# Substitutions in an antibody against a bacterial YceI family protein

The surface this antibody covers is a run of glutamate-rich strands, with an adjoining helix and nearby loops, on a bacterial YceI family protein. All structures and changes in binding described here come from calculation, not measurement.

Target: MDITGLSYDGKSVFLNNEIIATLGAIELAYDGGELVREATFILSSAKYNEYAIKIIKCVQENTKLKSNNIKFEVEVELKNK

Starting antibody Fv: VH: QVQLVQSGAEVKKPGSSVKVSCKASGGTFRKSGFSWVRQAPGQGLEWMGWIILIYDTINYAQKFQGRVIITADESSNTAYMELNSLKSEDTAVYYCAKLNKIIVSIDGSIYVVFSYIWGQGTMVTVSS VL: DIVLTQTPLSLPVSLGDQASISCRSSQSFLYSNGNSYVHWYLQKPGQSPKLLIYKVSNRYSGVPDRFSGSGSGTDFTLKISRVEAEDLGVYFCSQNTRSGTITFGAGTKLELK

The predicted pose of the binder on its target:
């Protein structure tokens, strides 16, 4: 997957120096008998909805938290404006 | 204002197929997601599947896996649900509904939060 | 699969009564910030379902404040403080599963005595 132009500083994801997503919450979740952390990113605008999967991949490749006990998510609003 | 307008009522024979359309007006079709739900006469709601257009992702209820095909046509702003190998038990009103919010995870999980705008319903009657 | 059990299946009322409808899930979720993805819909006679309450307790736009939702874990409740004629119909709860599918309760018919 092409993530060209995305970067992550440990809190925010940037597209060409503009913030497009920010870490909103890290929460505990129960997944198949295993306790995991779920880190949820909030998009700065609905125009970045198409980037959700690219954002997750960018965070995974650039996070220092590469253990199996954290899952990255993006909240996506599908309500049209 | 977003509206969903479905195709008209259909009468079908057992073993045939039906394809129900759901035309969306207002908003941006590509940025939409749609759920399909049916209701047999005098019974409750039964979820069939959803489609998320910007991710080209479809999820089917296990009961309908192999018989249902959910598609969309961006050029006509129309979502479709096709149900094959019809049985009398498939007699129902079929609804499309527009999704409000989802949560996307890299492990392939997508959580559909809720359906906020519903079409008027399409009656499909399966009889000999 | 999650099973949602609604009680009662039929709830006869007089106008002005308080009404309470229960939805019990066969499974509990822990998701982001502990939120449950339990929603409530009203289907009036001859109409499509309409969203009333999402994520347990949030009223959808235009829903009167006489409707309130509550609950946690496996037990969820919809309350109507003063039933009006426009409130009559069938109420459905729904819940998202962890696999991204949707389950509905069987419905509760709110009807005049």
């Amino acid at each position: 997957m092409d993530i060209t132009g995305l970067s992550y500083d440990g809190k925010s994801v940037f597209l060409n120096n503009e913030i497009i997503a920010t870490l909103g919450a890290i929460e505990l979740a129960y997944d198949g008998g295993e306790l995991v952390r779920e880190a949820t990113f909030i998009l700065s605008s609905a125009k970045y909805n198409e980037y959700a999967i690219k954002i997750i991949k960018c965070v995974q490749e650039n996070t220092k938290l590469k253990s199996n006990n954290i899952k990255f998510e993006v909240e996506v609003e599908l309500k049209n404006k | 204002q977003v509206q969903l307008v479905q195709s008209g009522a259909e009468v079908k024979k057992p073993g045939s197929s039906v394809k129900v359309s759901c035309k969306a007006s207002g908003g941006t079709f590509r940025k939409s997601g749609f759920s399909w739900v049916r209701q047999a006469p005098g019974q409750g709601l039964e979820w069939m599947g959803w489609i998320i257009l910007i991710y080209d992702t479809i999820n089917y209820a296990q009961k309908f896996q192999g018989r249902v095909i959910i598609t969309a046509d961006e050029s006509s702003n129309t979502a479709y649900m096709e149900l094959n190998s019809l049985k009398s038990e498939d007699t129902a009103v079929y609804y499309c509904a527009k999704l409000n919010k989802i949560i996307v995870s890299i492990d392939g999980s997508i959580y559909v939060v809720f359906s906020y705008i519903w079409g008027q319903g399409t009656m499909v009657t399966v009889s000999s | 699969d999650i099973v949602l059990t609604q009680t009662p299946l039929s709830l006869p009322v007089s106008l002005g009564d308080q009404a309470s409808i229960s939805c019990r899930s066969s499974q509990s979720f822990l998701y982001s910030n502990g939120n449950s993805y339990v929603h409530w819909y009203l289907q009036k006679p001859g109409q499509s379902p309409k969203l009333l309450i999402y994520k347990v307790s949030n009223r959808y736009s235009g829903v009167p404040d006489r409707f309130s939702g509550s609950g946690s874990g496996t037990d969820f409740t919809l309350k109507i403080s003063r039933v009006e004629a426009e409130d009559l119909g069938v109420y459905f709860c729904s819940q998202n599963t962890r696999s991204g599918t949707i389950t509905f309760g069987a419905g509760t018919k709110l009807e005049l005595k």

Residues are numbered sequentially along each chain, not by an antibody scheme. Each variant is built on and compared with the parent, the best design so far.

## Heavy-chain V104->P

V104, in CDR-H3, hydrogen-bonds backbone to backbone with target V74. If V104->P were the only difference from the parent, would predicted binding remain the same?

Result: No, it would fall sharply, and no reliable bound structure emerges. Proline lacks a backbone NH, so it probably disrupts the pairing with the target strand.

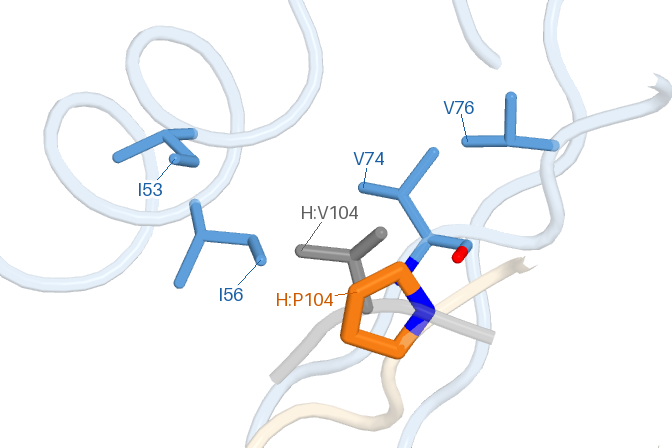
Heavy-chain V104->P laid onto the parent's pose near target I53, I56, V74 and V76, with the old side chain gray, the new one orange and target residues blue. In every panel, a dashed line is a polar contact in that particular model; the text follows the consensus of the predictions, so the two can differ.

## Heavy-chain I103->K

I103, in CDR-H3, rests against target E73 and E75. Is the I103->K variant a weaker or stronger predicted partner?

Result: Stronger, it appears, and it becomes the parent. K103 forms a salt bridge with target E27. A positive charge plausibly suits these glutamates better than a hydrocarbon does.

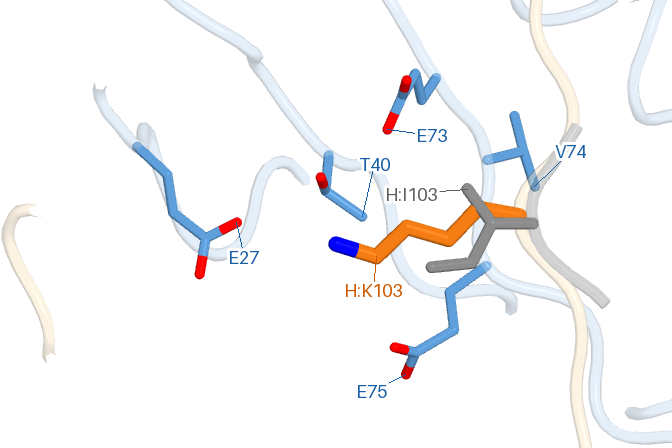
Heavy-chain I103->K with target E27, E73 and E75.

## Heavy-chain L99->K

L99, in CDR-H3, only grazes target L78 and K79. If the L99->K variant were made, would it lose grip?

Result: Yes, its predicted grip loosens greatly, leaving no dependable pose. Such faint contacts do not explain this; the leucine may support the loop's shape.

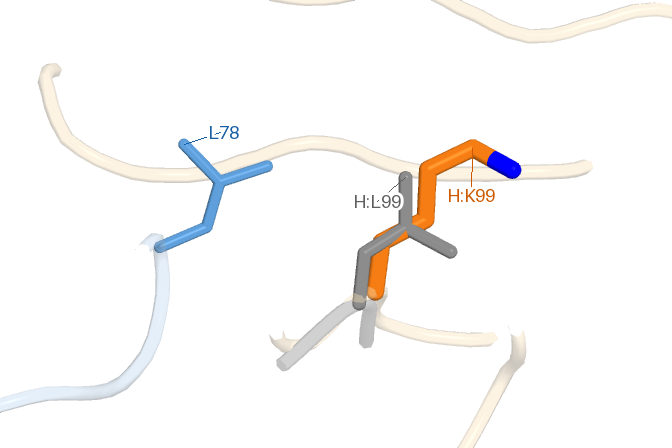
Heavy-chain L99->K with target L78.

## Light-chain F29->H/S32->V

In CDR-L1, F29 brushes target Y30, and S32 brushes target I26, E27 and L28. Might the F29->H/S32->V variant be expected to bind more poorly?

Result: No; predicted binding is similar, and the parent stays. H29 remains peripheral, V32 settles against target L28, and light-chain Y31 gains a hydrogen bond to target E38. Heavy-chain V104 loses contact with target A52, so gains and losses may cancel.

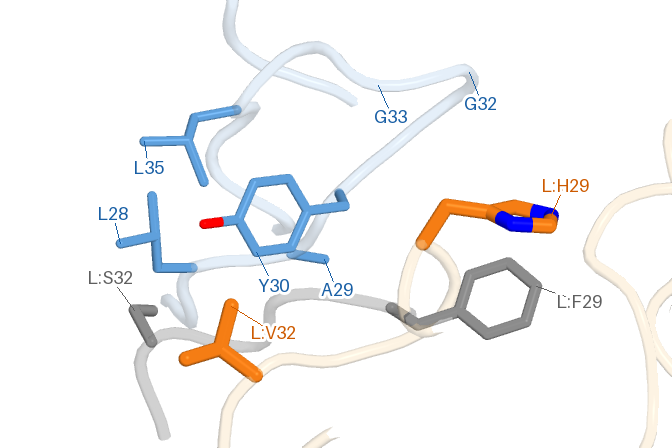
Light-chain F29->H/S32->V near target L28, A29 and Y30, with the parent laid onto the new pose.

## Heavy-chain G33->A/Y111->R

G33, in CDR-H1, hardly reaches target L78. Y111, in CDR-H3, hydrogen-bonds to target E38 and E73 and leans on the latter. Does binding get worse or better with G33->A/Y111->R?

Result: Better, the prediction says, and both substitutions are kept. R111 makes salt bridges with the same glutamates, while A33 stays marginal and heavy-chain K98 loses its hydrogen bond to the target L78 backbone. Charge pairing is the likelier cause, though neither substitution is tested alone.

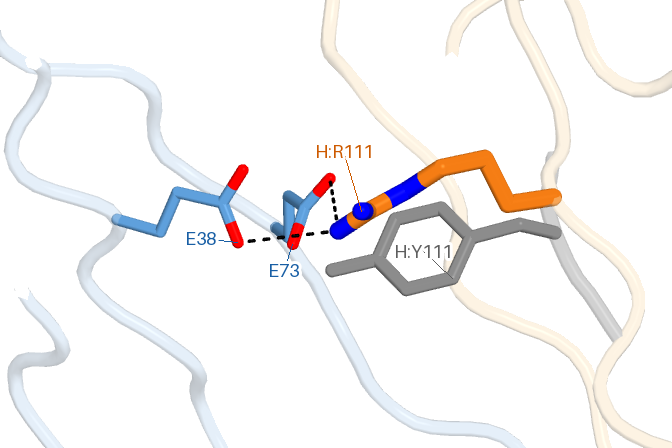
Heavy-chain Y111->R with target E38 and E73.

## Heavy-chain K101->P/I106->V

In CDR-H3, K101 forms salt bridges with target E75 and E77, and I106 lies against target helix residues I56, K57 and Q60. Where does K101->P/I106->V stand relative to the parent?

Result: Far behind in predicted binding, with no trustworthy pose. Proline removes a charge and constrains the backbone, making it a stronger suspect than the modest trim to valine, but their effects are not separated.

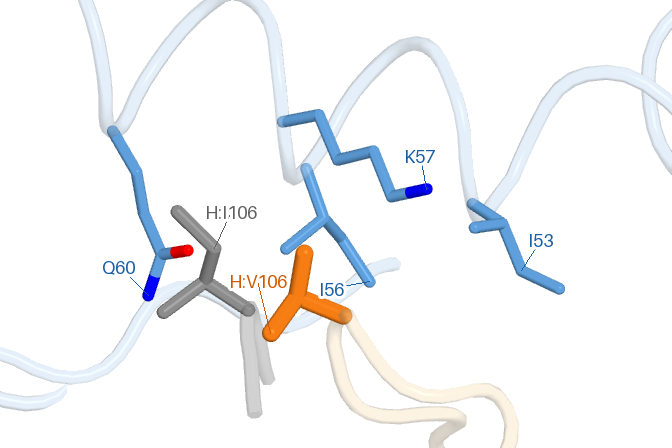
Heavy-chain I106->V with target I56, K57 and Q60.

## Heavy-chain I106->A/light-chain F29->H

Heavy-chain I106 sits on target I56, K57 and Q60, and light-chain F29 skims target Y30. With I106->A/F29->H as the only difference, would predicted binding remain the same?

Result: No, it would increase, and both are carried forward. A106 keeps the same helix neighbors, and H29 lightly touches target Y30 and D31. A smaller residue may seat more easily against the helix, but the contacts do not establish which substitution helps.

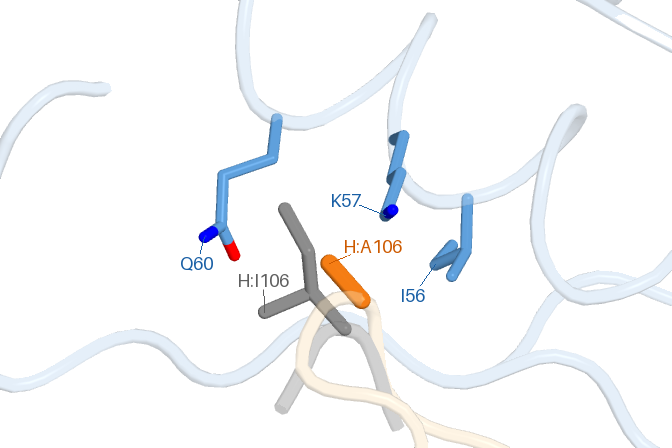
Heavy-chain I106->A with target I56, K57 and Q60.

## Heavy-chain V104->R

Besides pairing with the backbone of target V74, V104 now nestles against target A52 and I53. Is the V104->R variant a weaker or stronger predicted partner?

Result: Much weaker, it appears, with no convincing bound structure. Arginine retains the NH that proline lacks, so the side chain probably matters too: a long, charged one suits this hydrophobic spot poorly.

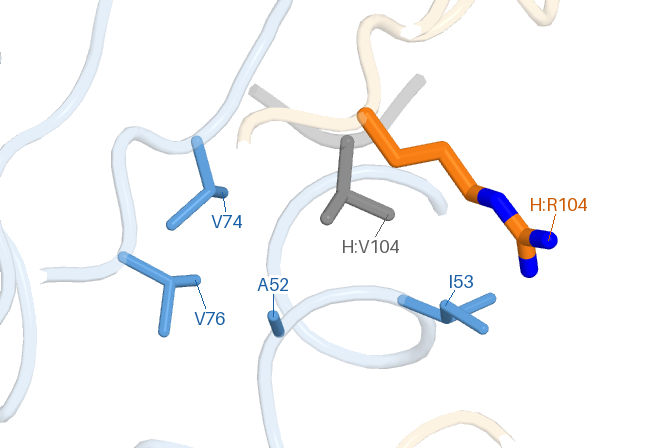
Heavy-chain V104->R laid onto the parent's pose near target A52, I53, V74 and V76.

## Heavy-chain S105->Y/light-chain R98->D

S105, in CDR-H3, grazes target I56, K71, F72 and E73. R98, in CDR-L3, forms salt bridges with target D31 and E38 but lies near the like-charged target K71. Would the S105->Y/R98->D variant lose grip?

Result: No, its predicted grip is about the same, and neither is kept. Y105 rests on target K71 and E73, hydrogen-bonding to E73, while D98 makes no lasting contact. Heavy-chain K103 switches from target E27 to E73 and E75. The new contacts may offset the lost salt bridges.

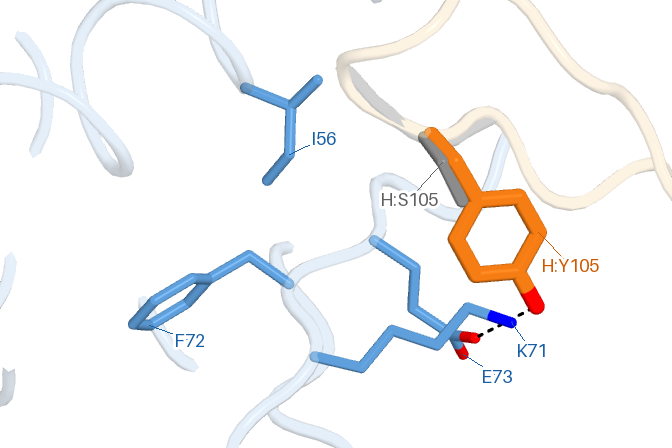
Heavy-chain S105->Y with target I56, K71, F72 and E73.

## Heavy-chain K103->V/R111->Y

K103 pairs with target E27 and touches target E73; R111 pairs with target E38 and E73, close to target K71. Might K103->V/R111->Y be expected to bind more poorly?

Result: Yes, poorer binding is expected. V103 still touches target E73 and Y111 scarcely does, but the salt bridges are gone. A new backbone bond from heavy-chain A106 to target F72 apparently cannot compensate for the lost charges.

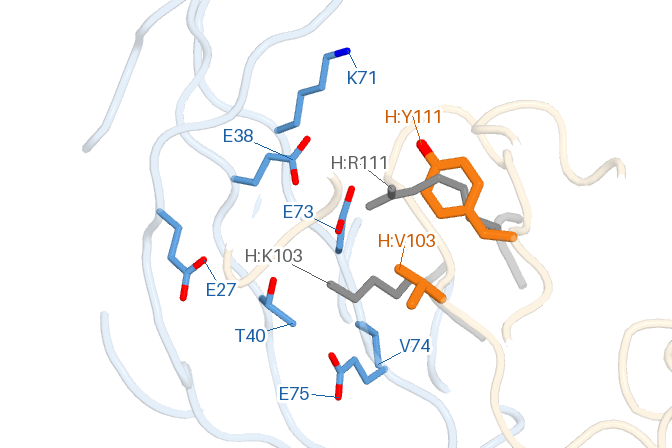
Heavy-chain K103->V/R111->Y with target E27, E38, K71 and E73.

## Heavy-chain K31->R

K31, in CDR-H1, makes only glancing contact with target A46 and L78. Does binding get worse or better with K31->R?

Result: Most likely neither, by prediction, so the parent stays. R31 keeps the same charge and is just as peripheral.

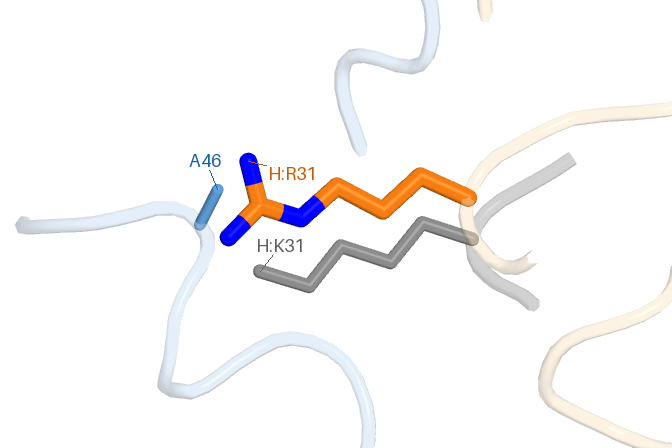
Heavy-chain K31->R with target A46.

## Heavy-chain I54->F

I54, in CDR-H2, lies against target N49 and E50. Where does I54->F stand relative to the parent?

Result: About level in predicted binding, and it is not adopted. F54 contacts target V76 and L78 instead, and heavy-chain K103 gains a salt bridge with target E73. The ring seems to trade one patch for another.

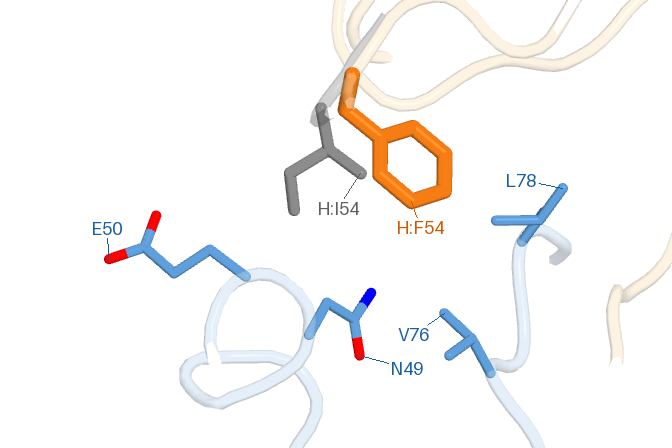
Heavy-chain I54->F with target N49, E50, V76 and L78.

## Light-chain Y31->K

Y31, in CDR-L1, touches target E27, A29 and E38, and hydrogen-bonds to E38. With only Y31->K changed, would predicted binding remain the same?

Result: No, it would increase, making this the parent. K31 still touches target A29 and forms a salt bridge with target E38, the probable source of the gain. Light-chain S32 also gains a hydrogen bond to target E27, whose salt bridge with heavy-chain K103 is lost.

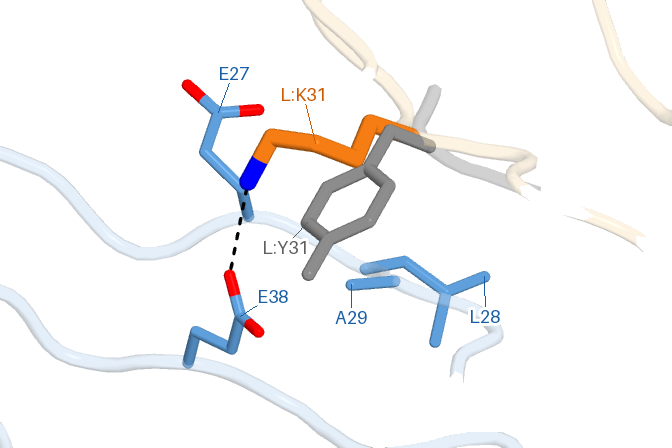
Light-chain Y31->K with target E27, A29 and E38.

## Heavy-chain I54->L/S105->T

I54 rests on target N49 and E50, while S105 brushes target I56, F72 and E73. Is I54->L/S105->T a weaker or stronger predicted partner?

Result: Weaker, it appears. L54 keeps the same neighbors, T105 leans on target E73, and heavy-chain Y55 shifts from target E50 toward I53. These small changes offer no clear explanation.

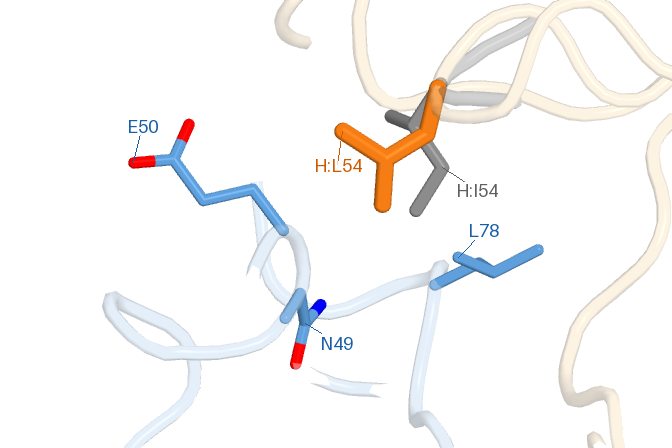
Heavy-chain I54->L with target N49, E50 and L78.

## Heavy-chain K101->P/K103->R

K101 forms salt bridges with target E75 and E77; K103 pairs with target E75 and touches E73. Would the K101->P/K103->R variant lose grip?

Result: Yes, its predicted grip loosens greatly, and the pose shifts. P101 meets target L78, while R103 reaches target T40, E75 and E77. The backbone pairing slides: heavy-chain I102 now bonds to target L78 instead of V76, which heavy-chain V104 takes up. Both variants containing P101 fare very poorly, which implicates the proline without isolating it.

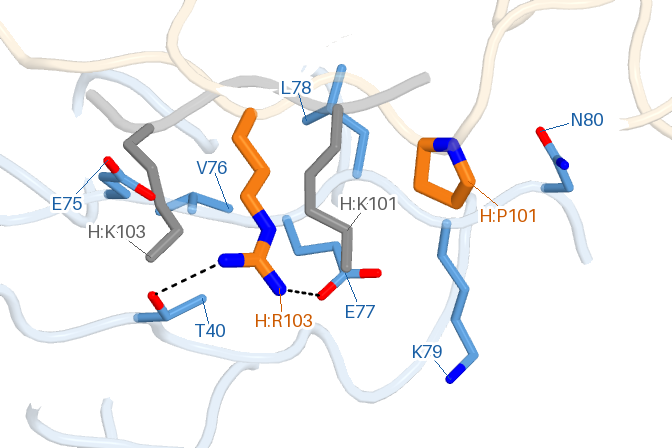
Heavy-chain K101->P/K103->R with target T40, E75, V76, E77 and L78.

## The resulting design

The best design overall is the light-chain Y31->K variant, which also carries heavy-chain G33->A/I103->K/I106->A/Y111->R and light-chain F29->H. It is predicted to bind far better than the starting antibody, with a confidently modelled interface.

Final sequence: VH: QVQLVQSGAEVKKPGSSVKVSCKASGGTFRKSAFSWVRQAPGQGLEWMGWIILIYDTINYAQKFQGRVIITADESSNTAYMELNSLKSEDTAVYYCAKLNKIKVSADGSIRVVFSYIWGQGTMVTVSS VL: DIVLTQTPLSLPVSLGDQASISCRSSQSHLKSNGNSYVHWYLQKPGQSPKLLIYKVSNRYSGVPDRFSGSGSGTDFTLKISRVEAEDLGVYFCSQNTRSGTITFGAGTKLELK

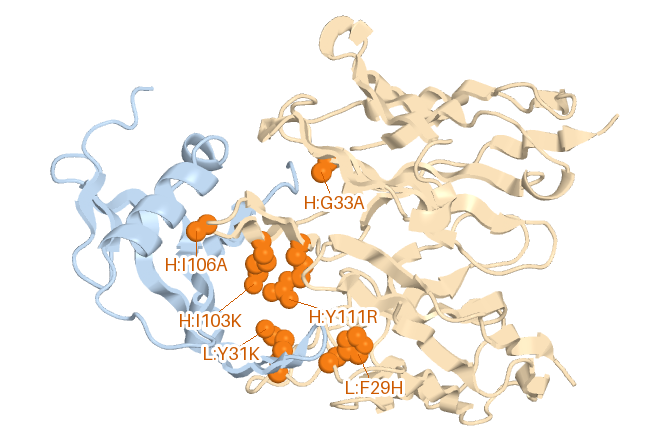
The final complex, with the target pale blue, the antibody pale orange and side chains that differ from the start as orange spheres.

## What does this target want from a binder?

The predictions favor a CDR-H3 that runs alongside the target strand, with heavy-chain N100, I102 and V104 bonding backbone to backbone with target K79, L78, V76 and V74. Hydrophobic I102 covers target V76 and L78, compact V104 meets target I53, and alanine suffices at heavy-chain 106 against the helix.

They also favor positive side chains facing the acidic surface: heavy-chain K101 and K103 at target E75, with K101 reaching E77; heavy-chain R111 at target D31, E38 and E73; and light-chain K31 at target E38. Light-chain L30 and S32 add backbone bonds to target Y30 and L28.

The predictions argue against proline at heavy-chain 104 and probably 101, and against removing the charges at heavy-chain 103 and 111 together. Positive charge appears to help where an acidic partner awaits it, and is best avoided at heavy-chain 99 and 104.